Student: The target is uromodulin from Cyprininae: MRWLFLFSNTLILFFNDYLNDKTEAPSDDPCYSYTVLDDPWRATDYQNDSVLMCDRNVNWFGWYRLFIHGQSAQMPNTCIDKYKCGTHAPLWLNGGHPKVEDGVVTRGVCGHWQNNCCYFNTTPIRVKACPGNYYVYEFVRPSICALAYCMLGTSTPPIQLSHQRPIHLVM

The starting minibinder is: MLKLEDLDEDLQKKLKEFAKEKQEEYRNSEGYGDPESLKRAIQDHAFDLYVYAHQNGYDIENYDEFLEVFKAVYLDQ

Here is the predicted structure of the unmutated complex.
């Protein structure tokens, strides 16, 4: 056994580097480190004229994975009718989703208003396709209020039974 | 709560003129007298004016309060 105090700086450095490599590096892949966004009001079929959402009010930070009632979702890549997705001008993804091999891509975001699917051409976002058939998005604040990011899908939950008396099957 | 008088004076004038113009259009529209058509008209026009305001350097922090201001002026036409 060699004495480590014999000034083998090379040996000490190798040992420290070896230990650090085994234990210290966090994953920086957004496919495995994202914030869950589960807002059913963002669904492409949702409209509530009394409550219109504004994604400029959200403090967007980092990467997001989209869900509707716990079901994996993605942005629509086609134009959405005004007042859907819980807002005035729904934001949809222009240019389609990437493939896994494309890595992180930048995509335009369009907002539909006045029969123009890209009436708003807001700040582009980053998108990544993940193994397991889902996407992650790095959202940014839209330029004005009355815009919200859409989720392709339906806003209603899976069937839920309320408190009811048993119903006899004889009709 | 935001009032019409709290807006920039030029924006107040634009809002009144726009509300009058759009109320005249609504009264001549196929949807005149339908409550849902009226609600939709107010929402569409309030948003159009909100966009105009921001494009012209007026900063409106609370859209819902702005909508209520526009609605009050529009219905008074």
């Amino acid at each position: 056994m060699r004495w480590l105090f014999l000034f083998s700086n090379t040996l000490i450095l190798f040992f420290n580097d070896y230990l650090n490599d085994k234990t210290e590096a966090p994953s920086d892949d957004p496919c495995y480190s994202y914030t869950v966004l589960d807002d059913p009001w963002r669904a492409t079929d949702y409209q509530n004229d009394s409550v219109l959402m504004c994604d400029r009010n959200v403090n967007w930070f980092g990467w997001y994975r989209l869900f509707i009632h716990g079901q994996s979702a993605q942005m629509p890549n086609t134009c959405i009718d005004k007042y859907k997705c819980g807002t005035h001008a729904p934001l949809w993804l222009n240019g389609g989703h990437p493939k896994v091999e494309d890595g992180v891509v930048t995509r335009g975001v369009c907002g539909h208003w006045q029969n123009n699917c890209c009436y708003f051409n807001t700040t582009p976002i980053r998108v990544k396709a993940c193994p397991g058939n889902y996407y992650v998005y790095e959202f940014v604040r839209p330029s004005i209020c009355a815009l919200a990011y859409c989720m392709l899908g339906t806003s209603t939950p899976p069937i839920q039974l309320s408190h009811q008396r048993p119903i006899h099957l004889v009709m | 709560m935001l009032k019409l008088e709290d807006l920039d004076e030029d924006l107040q004038k634009k809002l009144k003129e726009f509300a009058k113009e759009k109320q005249e259009e609504y009264r001549n529209s196929e949807g005149y007298g339908d409550p849902e058509s009226l609600k939709r008209a107010i929402q569409d026009h309030a948003f159009d004016l909100y966009v105009y305001a921001h494009q012209n350097g007026y900063d409106i922090e609370n859209y819902d309060e702005f909508l209520e201001v526009f609605k009050a002026v529009y219905l008074d036409q």

Tutor: All the structures and outcomes here are computed predictions, with no experimental test behind them.

Student: The first round is Tyr50Arg. What does the binder's tyrosine touch?

Tutor: From helix 2, it rests against the target's Ile144 and Cys145 and hydrogen-bonds to the Cys145 backbone. The variant scores below the starting design, our parent. No reliable pose emerges, but a flexible, charged chain probably replaces a ring poorly on this nonpolar patch.

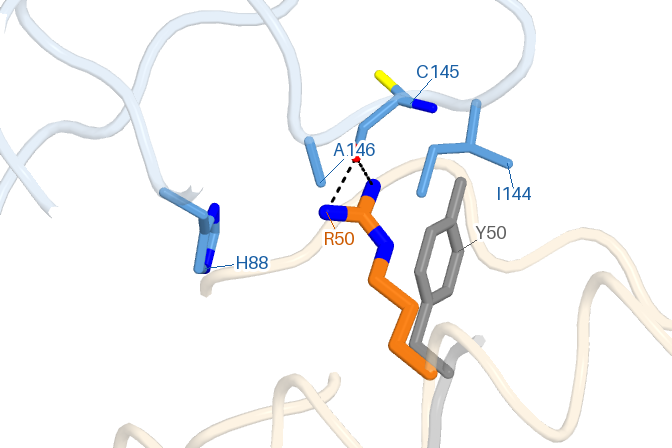
Tyr50Arg near the target's Ile144 and Cys145, with the old side chain gray, the new orange and target residues blue. Each close-up shows one of several predicted models, with close polar atoms joined by dashes; only those that persist from model to model count as bonds in the text.

Student: What about Phe47Trp, on the same helix?

Tutor: Phe47 nestles among the target's His88, Trp113, Phe120, Ile144 and Ala146. Predicted affinity is lower with tryptophan. Its placement is uncertain, though the double ring may be too bulky here.

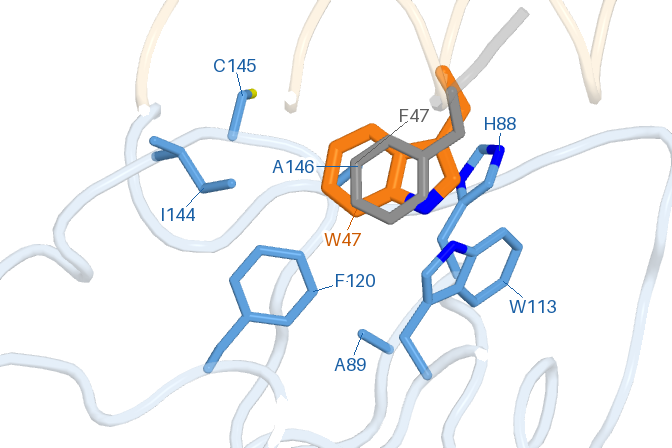
Phe47Trp among the target's His88, Trp113 and Phe120.

Student: And Asp44Glu?

Tutor: Asp44, also on helix 2, forms a salt bridge with the target's Lys82, and both packs and hydrogen-bonds with its Tyr83. The variant is inferior by the score and has no dependable pose. The charge is unchanged, so these bonds may need aspartate's shorter reach.

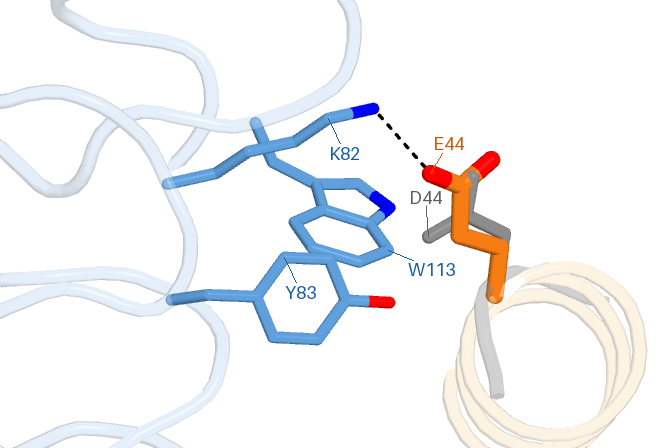
Asp44Glu beside the target's Lys82 and Tyr83.

Student: Lys39 only grazes the target's Asp49 and Ser50. What does Lys39Tyr do?

Tutor: It scores level with the parent, which stays. The tyrosine lies against both residues and hydrogen-bonds to their backbones, while the binder's Gln43 gains a hydrogen bond to the target's His88. These extra contacts apparently add little.

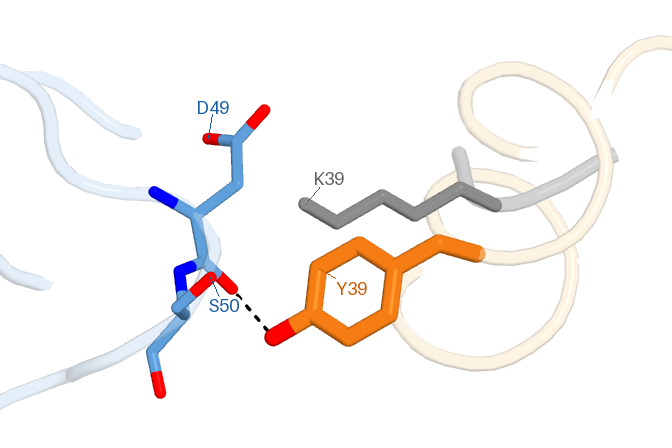
Lys39Tyr beside the target's Asp49 and Ser50.

Student: Next door, how does Arg40Ser fare?

Tutor: Arg40 makes a salt bridge with the target's Asp49 and leans on its Tyr83. Predicted affinity is about the same with serine, and the change is not kept. Serine merely brushes Tyr83, so the salt bridge seems dispensable, perhaps because water competes for those charges.

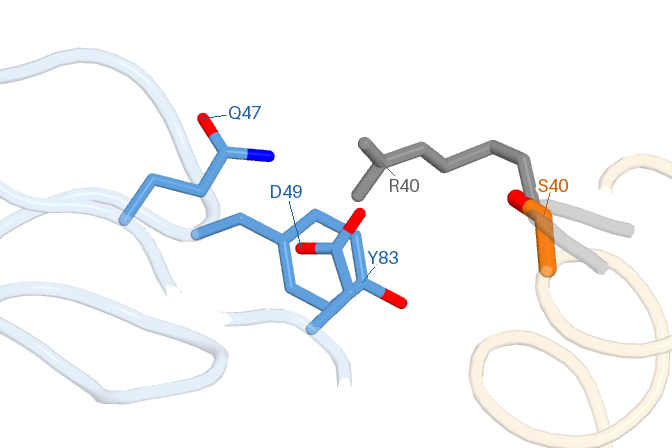
Arg40Ser near the target's Asp49 and Tyr83.

Student: And if Arg40His replaces that same arginine?

Tutor: The score again hardly moves, so arginine stays. Histidine touches the target's Asp49 and hydrogen-bonds to it. The position appears to accept quite different polar side chains.

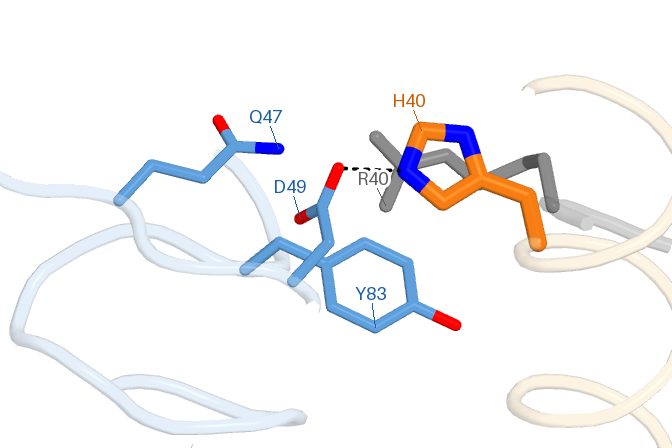
Arg40His with the target's Gln47, Asp49 and Tyr83.

Student: What happens with Phe47Asn, at the ring enclosed by the target's His88, Trp113 and Phe120?

Tutor: It is expected to be a weaker binder. The model cannot place it with confidence, but a small amide would likely leave this largely nonpolar pocket underfilled.

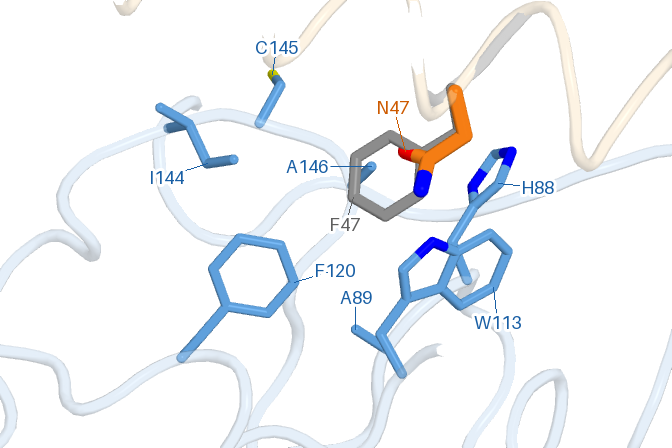
Phe47Asn laid onto the parent's pose, amid the target's His88, Trp113 and Phe120.

Student: Then Asp44Leu, at the aspartate that holds the target's Lys82 and Tyr83?

Tutor: That scores below the parent, with no trustworthy pose. Leucine branches like aspartate but its side chain makes neither salt bridges nor hydrogen bonds. Taken with glutamate, this suggests that both length and chemistry matter.

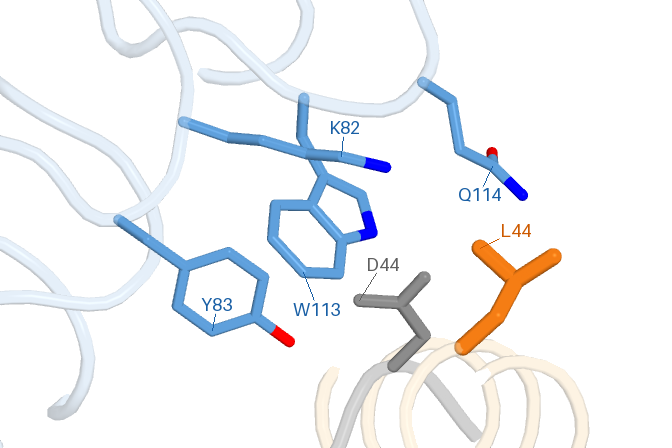
Asp44Leu near the target's Lys82, Tyr83 and Trp113.

Student: How about Val51Ile?

Tutor: Val51, further along helix 2, contacts the target's Phe120. Predicted affinity is much higher with isoleucine, and this design becomes the parent. The longer side chain keeps Phe120 and also reaches the target's Tyr119, so the added carbon plausibly fills space against those aromatic rings.

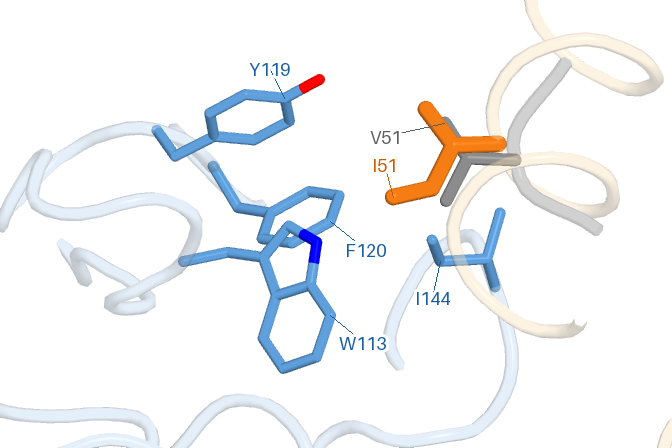
Val51Ile beside the target's Tyr119 and Phe120.

Student: On that parent, what does Arg40Leu do?

Tutor: Arginine still pairs with the target's Asp49 and rests on its Tyr83. The variant is far inferior by the score. Leucine scarcely reaches either, and the binder's Tyr50 stops packing against the target's Cys145. Serine also gave up the salt bridge, on the earlier parent, so that loss alone is an unlikely explanation. A greasy group may sit badly beside the charged Asp49.

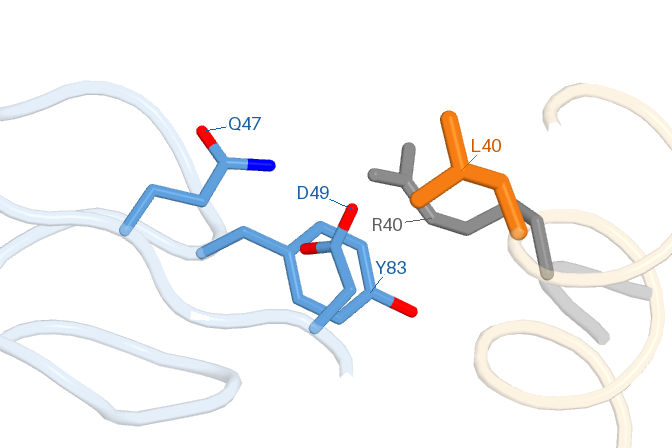
Arg40Leu near the target's Asp49 and Tyr83.

Student: And Phe47Glu?

Tutor: In this parent, the ring touches the target's Ala89 as well as His88, Trp113, Phe120, Ile144 and Ala146. Glutamate is expected to give a much weaker binder. The pose is unresolved, but burying a charge among these side chains would probably be costly.

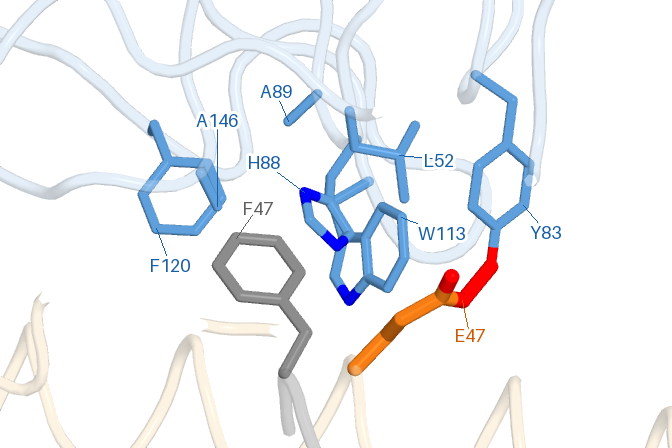
Phe47Glu with the target's His88, Ala89, Trp113 and Phe120.

Student: What of Phe47Tyr, starting from those same contacts?

Tutor: It is superior by the score and is carried forward with Ile51. Tyrosine keeps the target's His88, Trp113, Phe120 and Ala146, gives up Ala89 and Ile144, and hydrogen-bonds to the backbone of Cys145 and Ala146. Elsewhere, the binder's Lys39 loses a hydrogen bond to the target's Ser50, and the binder's Tyr63 loses its packing with Cys145. The single ring likely preserves the fit while its hydroxyl finds polar partners.

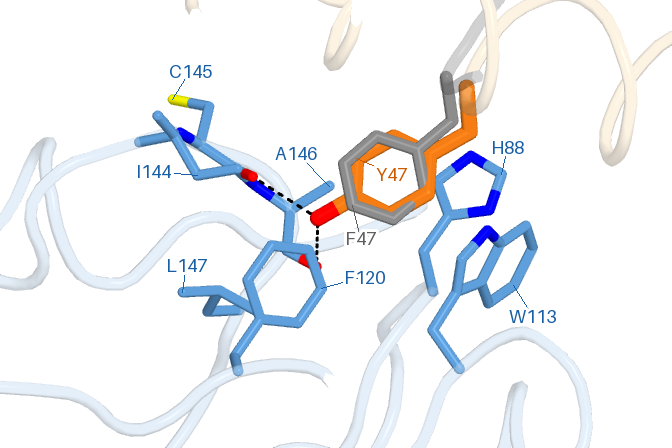
Phe47Tyr with the target's His88, Trp113, Phe120, Cys145 and Ala146.

Student: How does Gln43Leu compare?

Tutor: Gln43, a helical turn from position 47, hydrogen-bonds to the backbone of the target's Asp49 and lies against its Tyr83. Leucine scores above the parent and is kept. It loses the hydrogen bond but packs with the target's Asp49, Leu52, Tyr83 and His88. That broader packing seems to outweigh the polar contact.

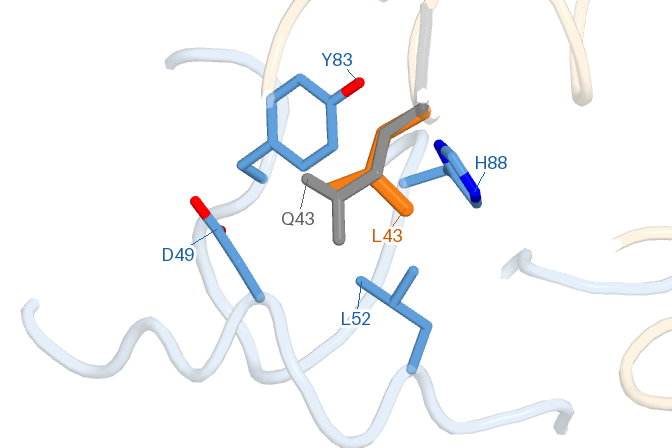
Gln43Leu among the target's Asp49, Leu52, Tyr83 and His88.

Student: Tyr50 still meets the target's Ile144 and Cys145. What does Tyr50Thr do?

Tutor: Predicted affinity is lower, so tyrosine stays. Threonine retains only Ile144, although the binder's Tyr47 now packs against Cys145. It is presumably too short to cover the patch or reach the Cys145 backbone, and the earlier arginine suggests that length alone is not enough.

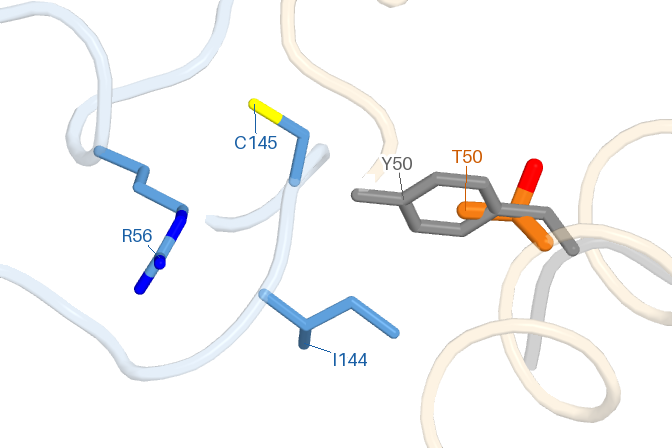
Tyr50Thr near the target's Arg56, Ile144 and Cys145.

Student: And Arg40Ile, again at the arginine touching the target's Asp49 and Tyr83?

Tutor: It scores far below the parent. The binder adopts a different pose, with Ile40 against the target's His88, Trp113 and Phe120, where Tyr47 sat. A nonpolar residue here may encourage a competing arrangement. Both aliphatic replacements fare badly, whereas the polar ones were tolerated.

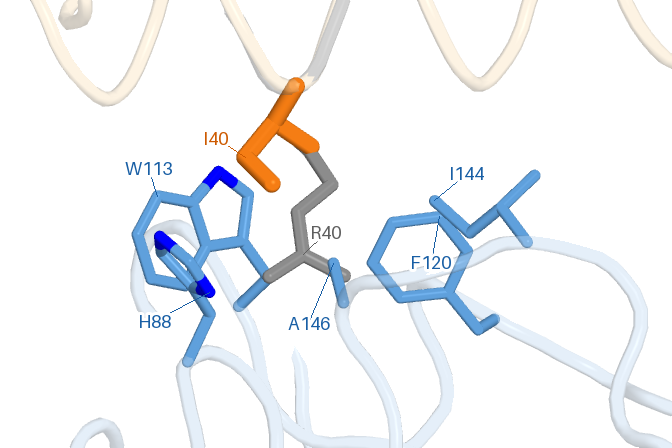
Arg40Ile with the target's His88, Trp113 and Phe120, the old binder laid onto the new pose.

Student: Which design is best overall?

Tutor: The one combining Val51Ile, Phe47Tyr and Gln43Leu. It is expected to be a much stronger binder than the starting design, and its interface is modelled with confidence. Its sequence is: MLKLEDLDEDLQKKLKEFAKEKQEEYRNSEGYGDPESLKRAILDHAYDLYIYAHQNGYDIENYDEFLEVFKAVYLDQ

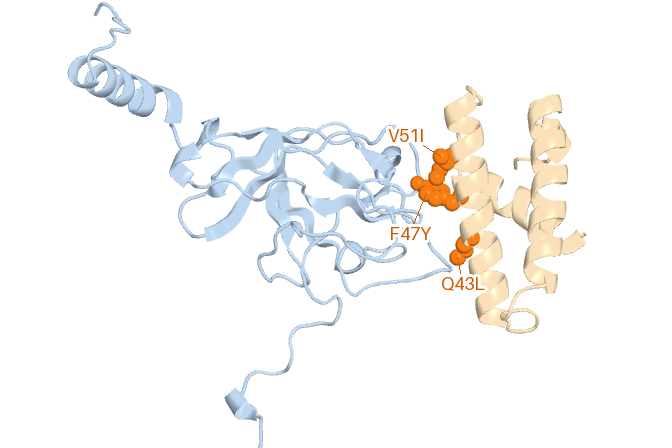
The final complex, with the target pale blue, the binder pale orange and side chains that differ from the start as orange spheres.

Student: So what does this target want from a binder?

Tutor: The predictions favor a helix that presents a single aromatic ring at binder position 47 to the target's His88, Trp113 and Phe120, preferably tyrosine, which also bonds to the backbone. On either side, they favor isoleucine at 51 against the target's Tyr119 and Phe120, and leucine at 43 against its Leu52, Tyr83 and His88. Position 44 does best as aspartate, facing the target's Lys82 and Tyr83, and position 50 as tyrosine, over its Ile144 and Cys145.

The binder's Asp48 hydrogen-bonds to the target's Trp113 and Gln114, while the binder's His54 and Tyr63 touch Ile144 and His88 respectively, but none was varied, so their importance is unknown.

Position 39 takes lysine or tyrosine, and 40 accepts arginine, serine or histidine. The predictions argue against leucine or isoleucine at 40, a longer or nonpolar side chain at 44, an oversized, small polar or charged one at 47, and giving up the ring at 50.